User: A tyrosine sits in a loop at the binding site of my target, a bacterial 2Fe-2S ferredoxin-type domain-containing protein. How does this antibody Fv meet it?

Target: MAAELEAFQVTFLLPSGEQPTIPIGREEHIWDAASAAGIKLPAMCHQGYCLTCSARLVDGGEVDQTDSLVYYPEDRDAGFVLPCTGKPRSDLRLRTHQAKQMREFRKGRKLIAPYSWSEE

Starting antibody: VH: EVQLVQSGAEVKKPGSSVKVSCKASGGTFRYSIISWVRQAPGQGLEWMGGILIIVDKENYAQKFQGRVTITADESTSTAYMELSSLRSEDTAVYYCARKDILSPFQAFDSWGQGTLVTVSS VL: NFMLTQPHSVSESPGKTVTISCTRSSGNIGNYNVYWYQQRPGSAPTTVIYRDDKRPSGVPDRFSGSIDSSSNSASLTISGLKTEDEADYYCQSGEIRRPGTVFGGGTKLTVL

Expert: That is target Tyr49, contacted by heavy Ile33, Ile101 and Gln106. Elsewhere, light Arg97 forms a salt bridge with target Asp32. Numbering is sequential along each chain, and residues not marked heavy or light are the target's. All structures and outcomes here are computed, with no experimental confirmation.

User: Would you keep or drop a variant with heavy proline 104 to tryptophan, heavy glutamine 106 to methionine and light arginine 97 to histidine?

Expert: Drop it; predicted binding suffers badly. No reliable pose emerges, but the edits probably sacrifice that salt bridge and heavy Gln106's hydrogen bond to target Tyr49.

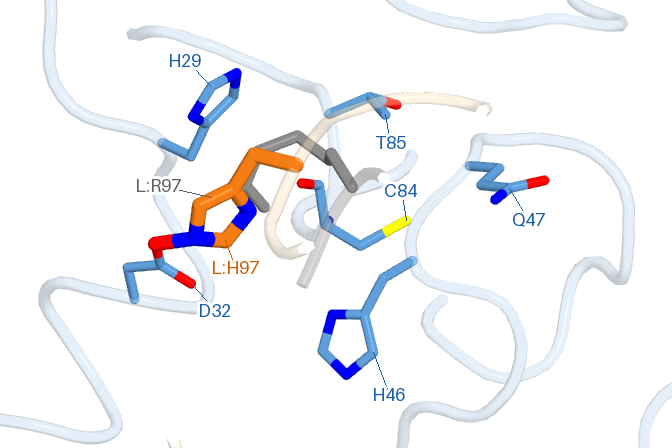
Light arginine 97 to histidine, with the old side chain gray, the new orange, and target residues including His29 and Asp32 blue. Here and below, any dashes link polar atoms that lie close in one sampled model; some don't hold up in repeat predictions, and the text doesn't count them.

User: Do heavy isoleucine 101 to valine and glutamine 106 to leucine improve on the parent sequence, the best so far?

Expert: No, predicted binding declines. The pose is uncertain, but both original residues touch target Tyr49; valine has less reach, and leucine's side chain cannot hydrogen-bond.

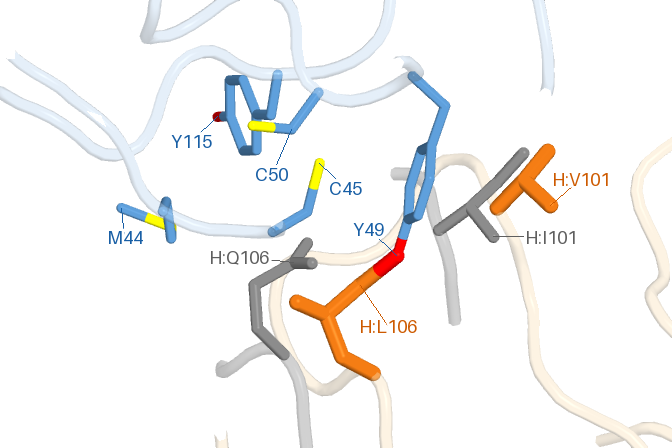
Heavy isoleucine 101 to valine and glutamine 106 to leucine, with target Tyr49.

User: Stronger or weaker with heavy leucine 102 to methionine, light tyrosine 32 to lysine and light glycine 94 to asparagine?

Expert: Stronger, as modelled, so this becomes the parent sequence. Heavy Met102 packs against target Ala113 as well as Pro114, light Lys32 reaches Met44 and Trp117, and light Asn94 meets Gln47. The pose shifts, and the added packing may outweigh polar bonds lost by light Arg97.

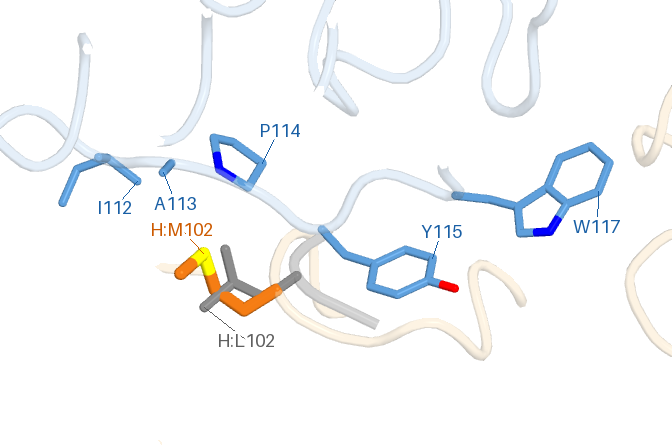
Heavy leucine 102 to methionine, with target Ala113 and Pro114.

User: Are heavy isoleucine 101 to leucine, light lysine 32 to tyrosine and light glutamate 95 to asparagine likely to hurt?

Expert: Yes, the predicted loss is large. Heavy Leu101 keeps target Tyr49 but loses Pro114, suggesting that branching matters. Light Tyr32 trades target Met44 and Trp117 for His46, which light Asn33 and Ile96 stop packing against.

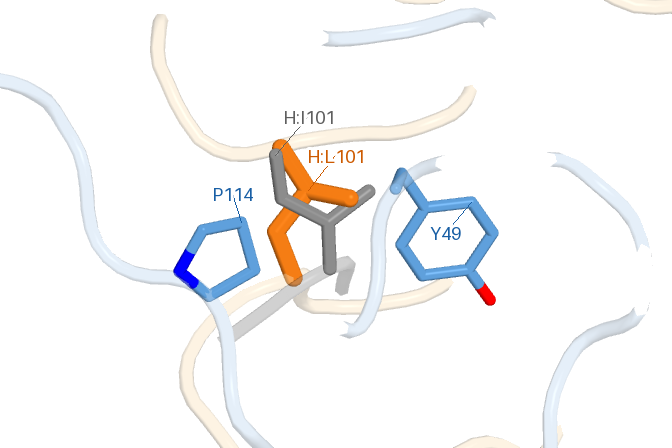
Heavy isoleucine 101 to leucine, with target Tyr49 and Pro114.

User: Does a variant with light asparagine 31 to tryptophan, arginine 51 to tryptophan and arginine 98 to glutamine bind less well?

Expert: Yes, less well in the prediction. Light Trp31 retains contact with target Trp31 and light Trp51 adds Tyr115, while heavy Lys57 loses its hydrogen bond to Ser68. The contacts do not clearly explain the decline.

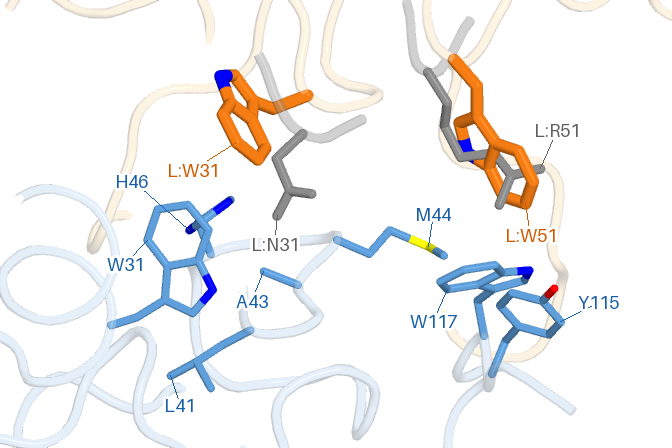
Light asparagine 31 and arginine 51 to tryptophan, with target Trp31, Met44 and Tyr115.

User: Keep or drop heavy valine 55 to alanine, light proline 99 to serine and light threonine 101 to glutamate?

Expert: Either way; predicted binding hardly shifts, and the parent sequence stays. Light Ser99 gains a backbone hydrogen bond to target Gln47, while heavy Gln106 loses its bond to Tyr49. Gains and losses may cancel.

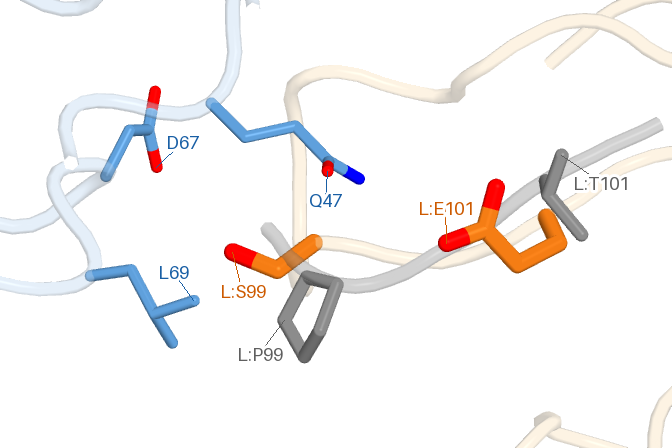
Light proline 99 to serine and threonine 101 to glutamate, with target Gln47 and Leu69.

User: Does binding improve with heavy leucine 52 to phenylalanine and light glycine 30 to valine?

Expert: Yes, predicted binding improves, and both edits carry forward. Where leucine only grazes target Leu69 and Val70, the larger ring packs against both and Tyr49. Light Val30 makes no lasting contact but might contribute indirectly, as nearby light Asn33 gains a hydrogen bond to target Met44's backbone.

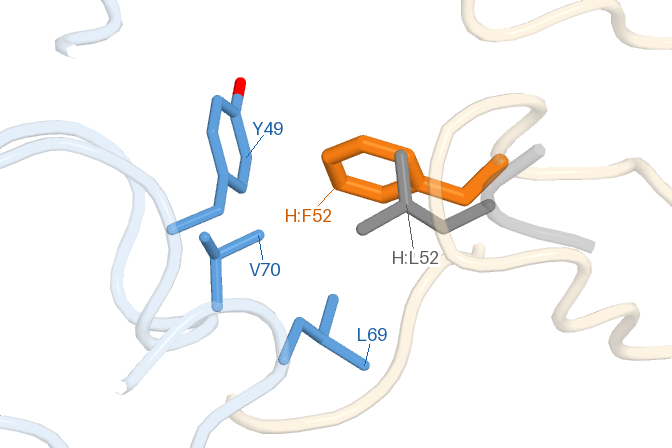
Heavy leucine 52 to phenylalanine, with target Tyr49, Leu69 and Val70.

User: Stronger or weaker with heavy valine 55 to methionine and glutamine 106 to asparagine?

Expert: Much weaker, as computed. Heavy Met55 packs more fully against target Val70, and heavy Asn106 preserves the Tyr49 hydrogen bond. The cost may lie elsewhere: heavy Met102 loses target Pro114, and light Arg97 loses Thr85.

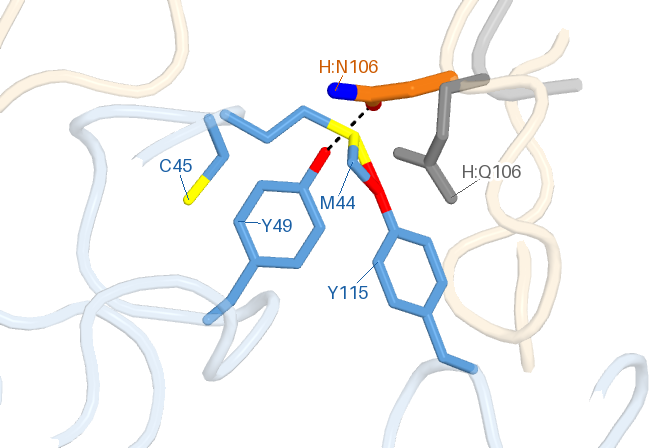
Heavy glutamine 106 to asparagine, with target Met44 and Tyr49.

User: Would heavy methionine 102 to tryptophan and light glutamate 95 to histidine hurt?

Expert: Yes, predicted binding falls sharply. Both positions keep their partners, but heavy Tyr31 loses target Ile112 and light Arg97 loses His29. Accommodating the rings may disturb the wider fit.

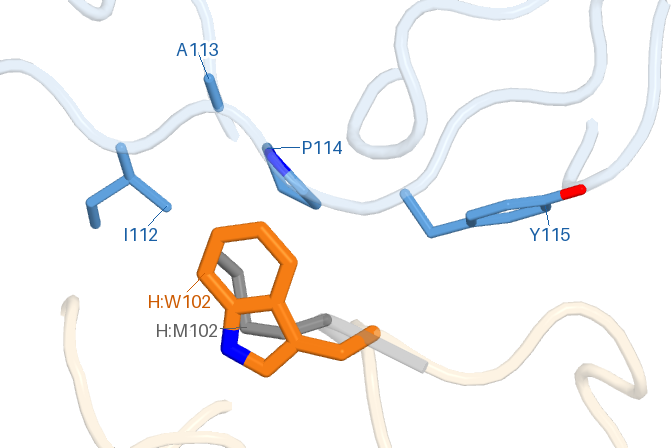
Heavy methionine 102 to tryptophan, with target Ala113 and Pro114.

User: Is binding poorer with heavy proline 104 to tyrosine and light asparagine 31 to arginine?

Expert: Yes, it is predicted to be poorer. Heavy Tyr104 adds target Met44 and Glu119, and light Arg31 adds Lys40 and Leu41. However, light Arg97 loses its bonds to target His29, Asp32 and Cys84, and arginine beside Lys40 may bring charge repulsion.

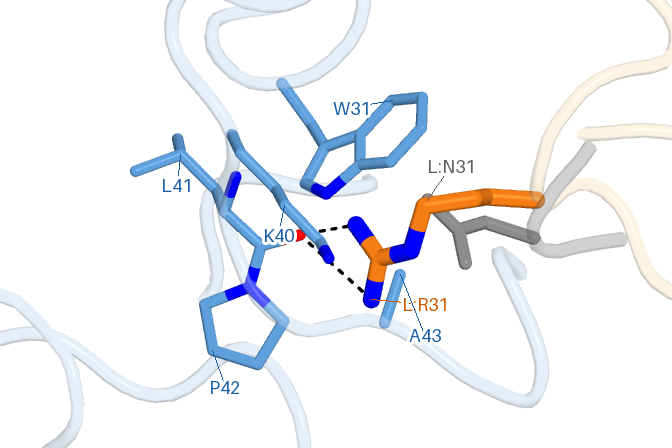
Light asparagine 31 to arginine, with target Trp31, Lys40 and Leu41.

User: Keep or drop heavy isoleucine 54 to leucine, light asparagine 94 to leucine and light arginine 97 to lysine?

Expert: Drop them; modelled binding suffers. Heavy Leu54 still meets target Ile112, but light Leu94 merely brushes Cys45, and backbone bonds to Gln47 disappear. Light Lys97 only grazes target His29, suggesting that charge alone cannot reproduce arginine's hydrogen-bond network.

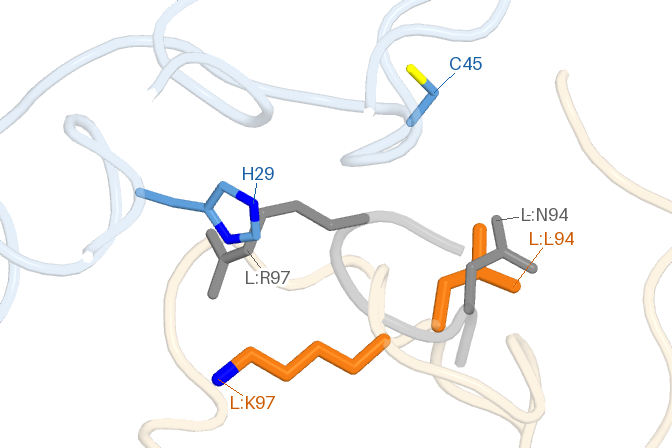
Light arginine 97 to lysine and asparagine 94 to leucine, with target His29 and Cys45 and the old binder overlaid on the new pose.

User: Do heavy isoleucine 101 to arginine, heavy serine 103 to tryptophan and light proline 99 to leucine improve binding?

Expert: No, predicted binding declines steeply. Heavy Arg101 reaches target Gln47 but gives up Pro114 and the backbone bond with Tyr115, perhaps because a charged group suits that nonpolar patch poorly. Heavy Trp103 gains target Trp117, while light Leu99 loses Leu69.

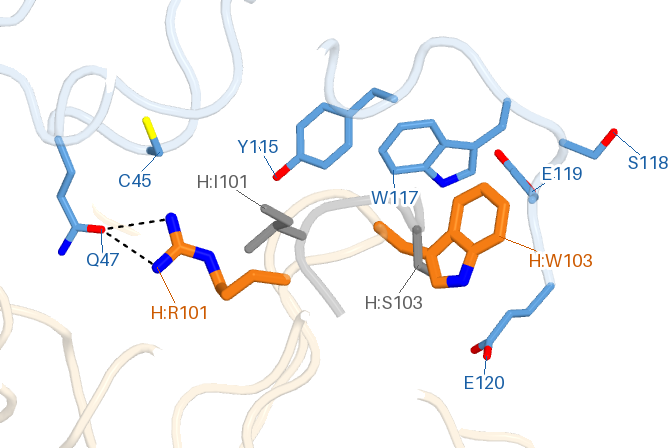
Heavy isoleucine 101 to arginine and serine 103 to tryptophan, with target Gln47 and Trp117.

User: Stronger or weaker with heavy isoleucine 101 to tryptophan and methionine 102 to valine?

Expert: Weaker, as predicted. Heavy Trp101 adds target Val70 and Ile112, while heavy Val102 loses Ala113 and takes over the backbone bond with Tyr115. Touching more residues need not mean fitting better.

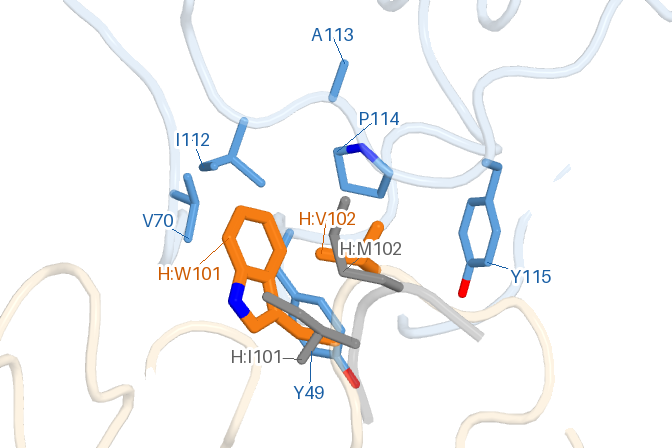
Heavy isoleucine 101 to tryptophan and methionine 102 to valine, with target Tyr49, Pro114 and Tyr115.

User: Are heavy phenylalanine 52 to alanine, heavy glutamine 106 to asparagine and light glutamate 95 to proline likely to hurt?

Expert: No, they are predicted to help greatly, and all carry forward. The pose shifts, and heavy Asn106 hydrogen-bonds to target Tyr115 as well as Tyr49. Heavy Ala52 retains only target Leu69, but heavy Ile33, Ile54 and Val55 close in on target Leu69 and Val70. Light Pro95 gives up a backbone bond to target Gln47. Alanine may make room while proline reshapes its loop. The same asparagine also appears in a much poorer variant, so its value probably depends on context.

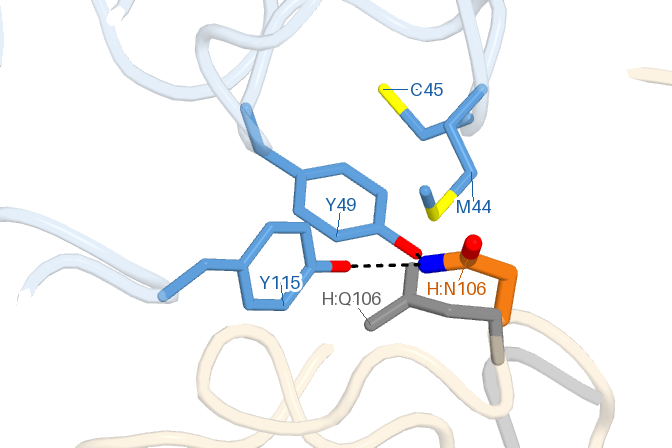
Heavy glutamine 106 to asparagine, with target Tyr49 and Tyr115 and the old binder overlaid on the new pose.

User: Which design is best overall?

Expert: That last variant, with a confidently modelled interface and far better predicted binding than the start. It carries heavy Ala52, Met102 and Asn106, and light Val30, Lys32, Asn94 and Pro95.

Its sequence: VH: EVQLVQSGAEVKKPGSSVKVSCKASGGTFRYSIISWVRQAPGQGLEWMGGIAIIVDKENYAQKFQGRVTITADESTSTAYMELSSLRSEDTAVYYCARKDIMSPFNAFDSWGQGTLVTVSS VL: NFMLTQPHSVSESPGKTVTISCTRSSGNIVNKNVYWYQQRPGSAPTTVIYRDDKRPSGVPDRFSGSIDSSSNSASLTISGLKTEDEADYYCQSNPIRRPGTVFGGGTKLTVL

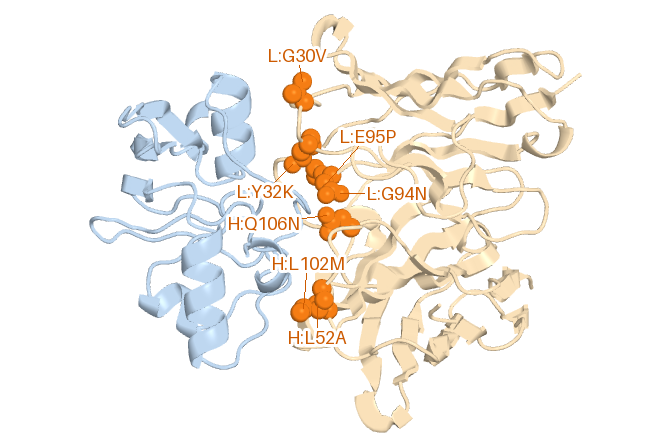
The final complex, with the target pale blue, the binder pale orange and side chains differing from the start as orange spheres.

User: What does this target want from a binder?

Expert: The predictions favor moderately sized nonpolar side chains: heavy Ile101 against target Tyr49, flexible heavy Met102 across target Ile112, Pro114 and Trp117, and heavy Ile33, Ile54 and Val55 over target Leu69 and Val70. Heavy position 52 accommodates phenylalanine or, in the best pose, alanine.

They also favor well-placed polar groups: an amide at heavy 106 for the target's tyrosines, light Asn94 for the backbone of target Cys45 and His46, and a positive partner for target Asp32, finally light Lys32.

They disfavor replacing heavy Ile101, heavy Pro104 or light Arg97, making heavy 106 nonpolar, and enlarging light Asn31; every variant introducing tryptophan also fares worse. Because the edits come in groups, these preferences are inferences from combinations.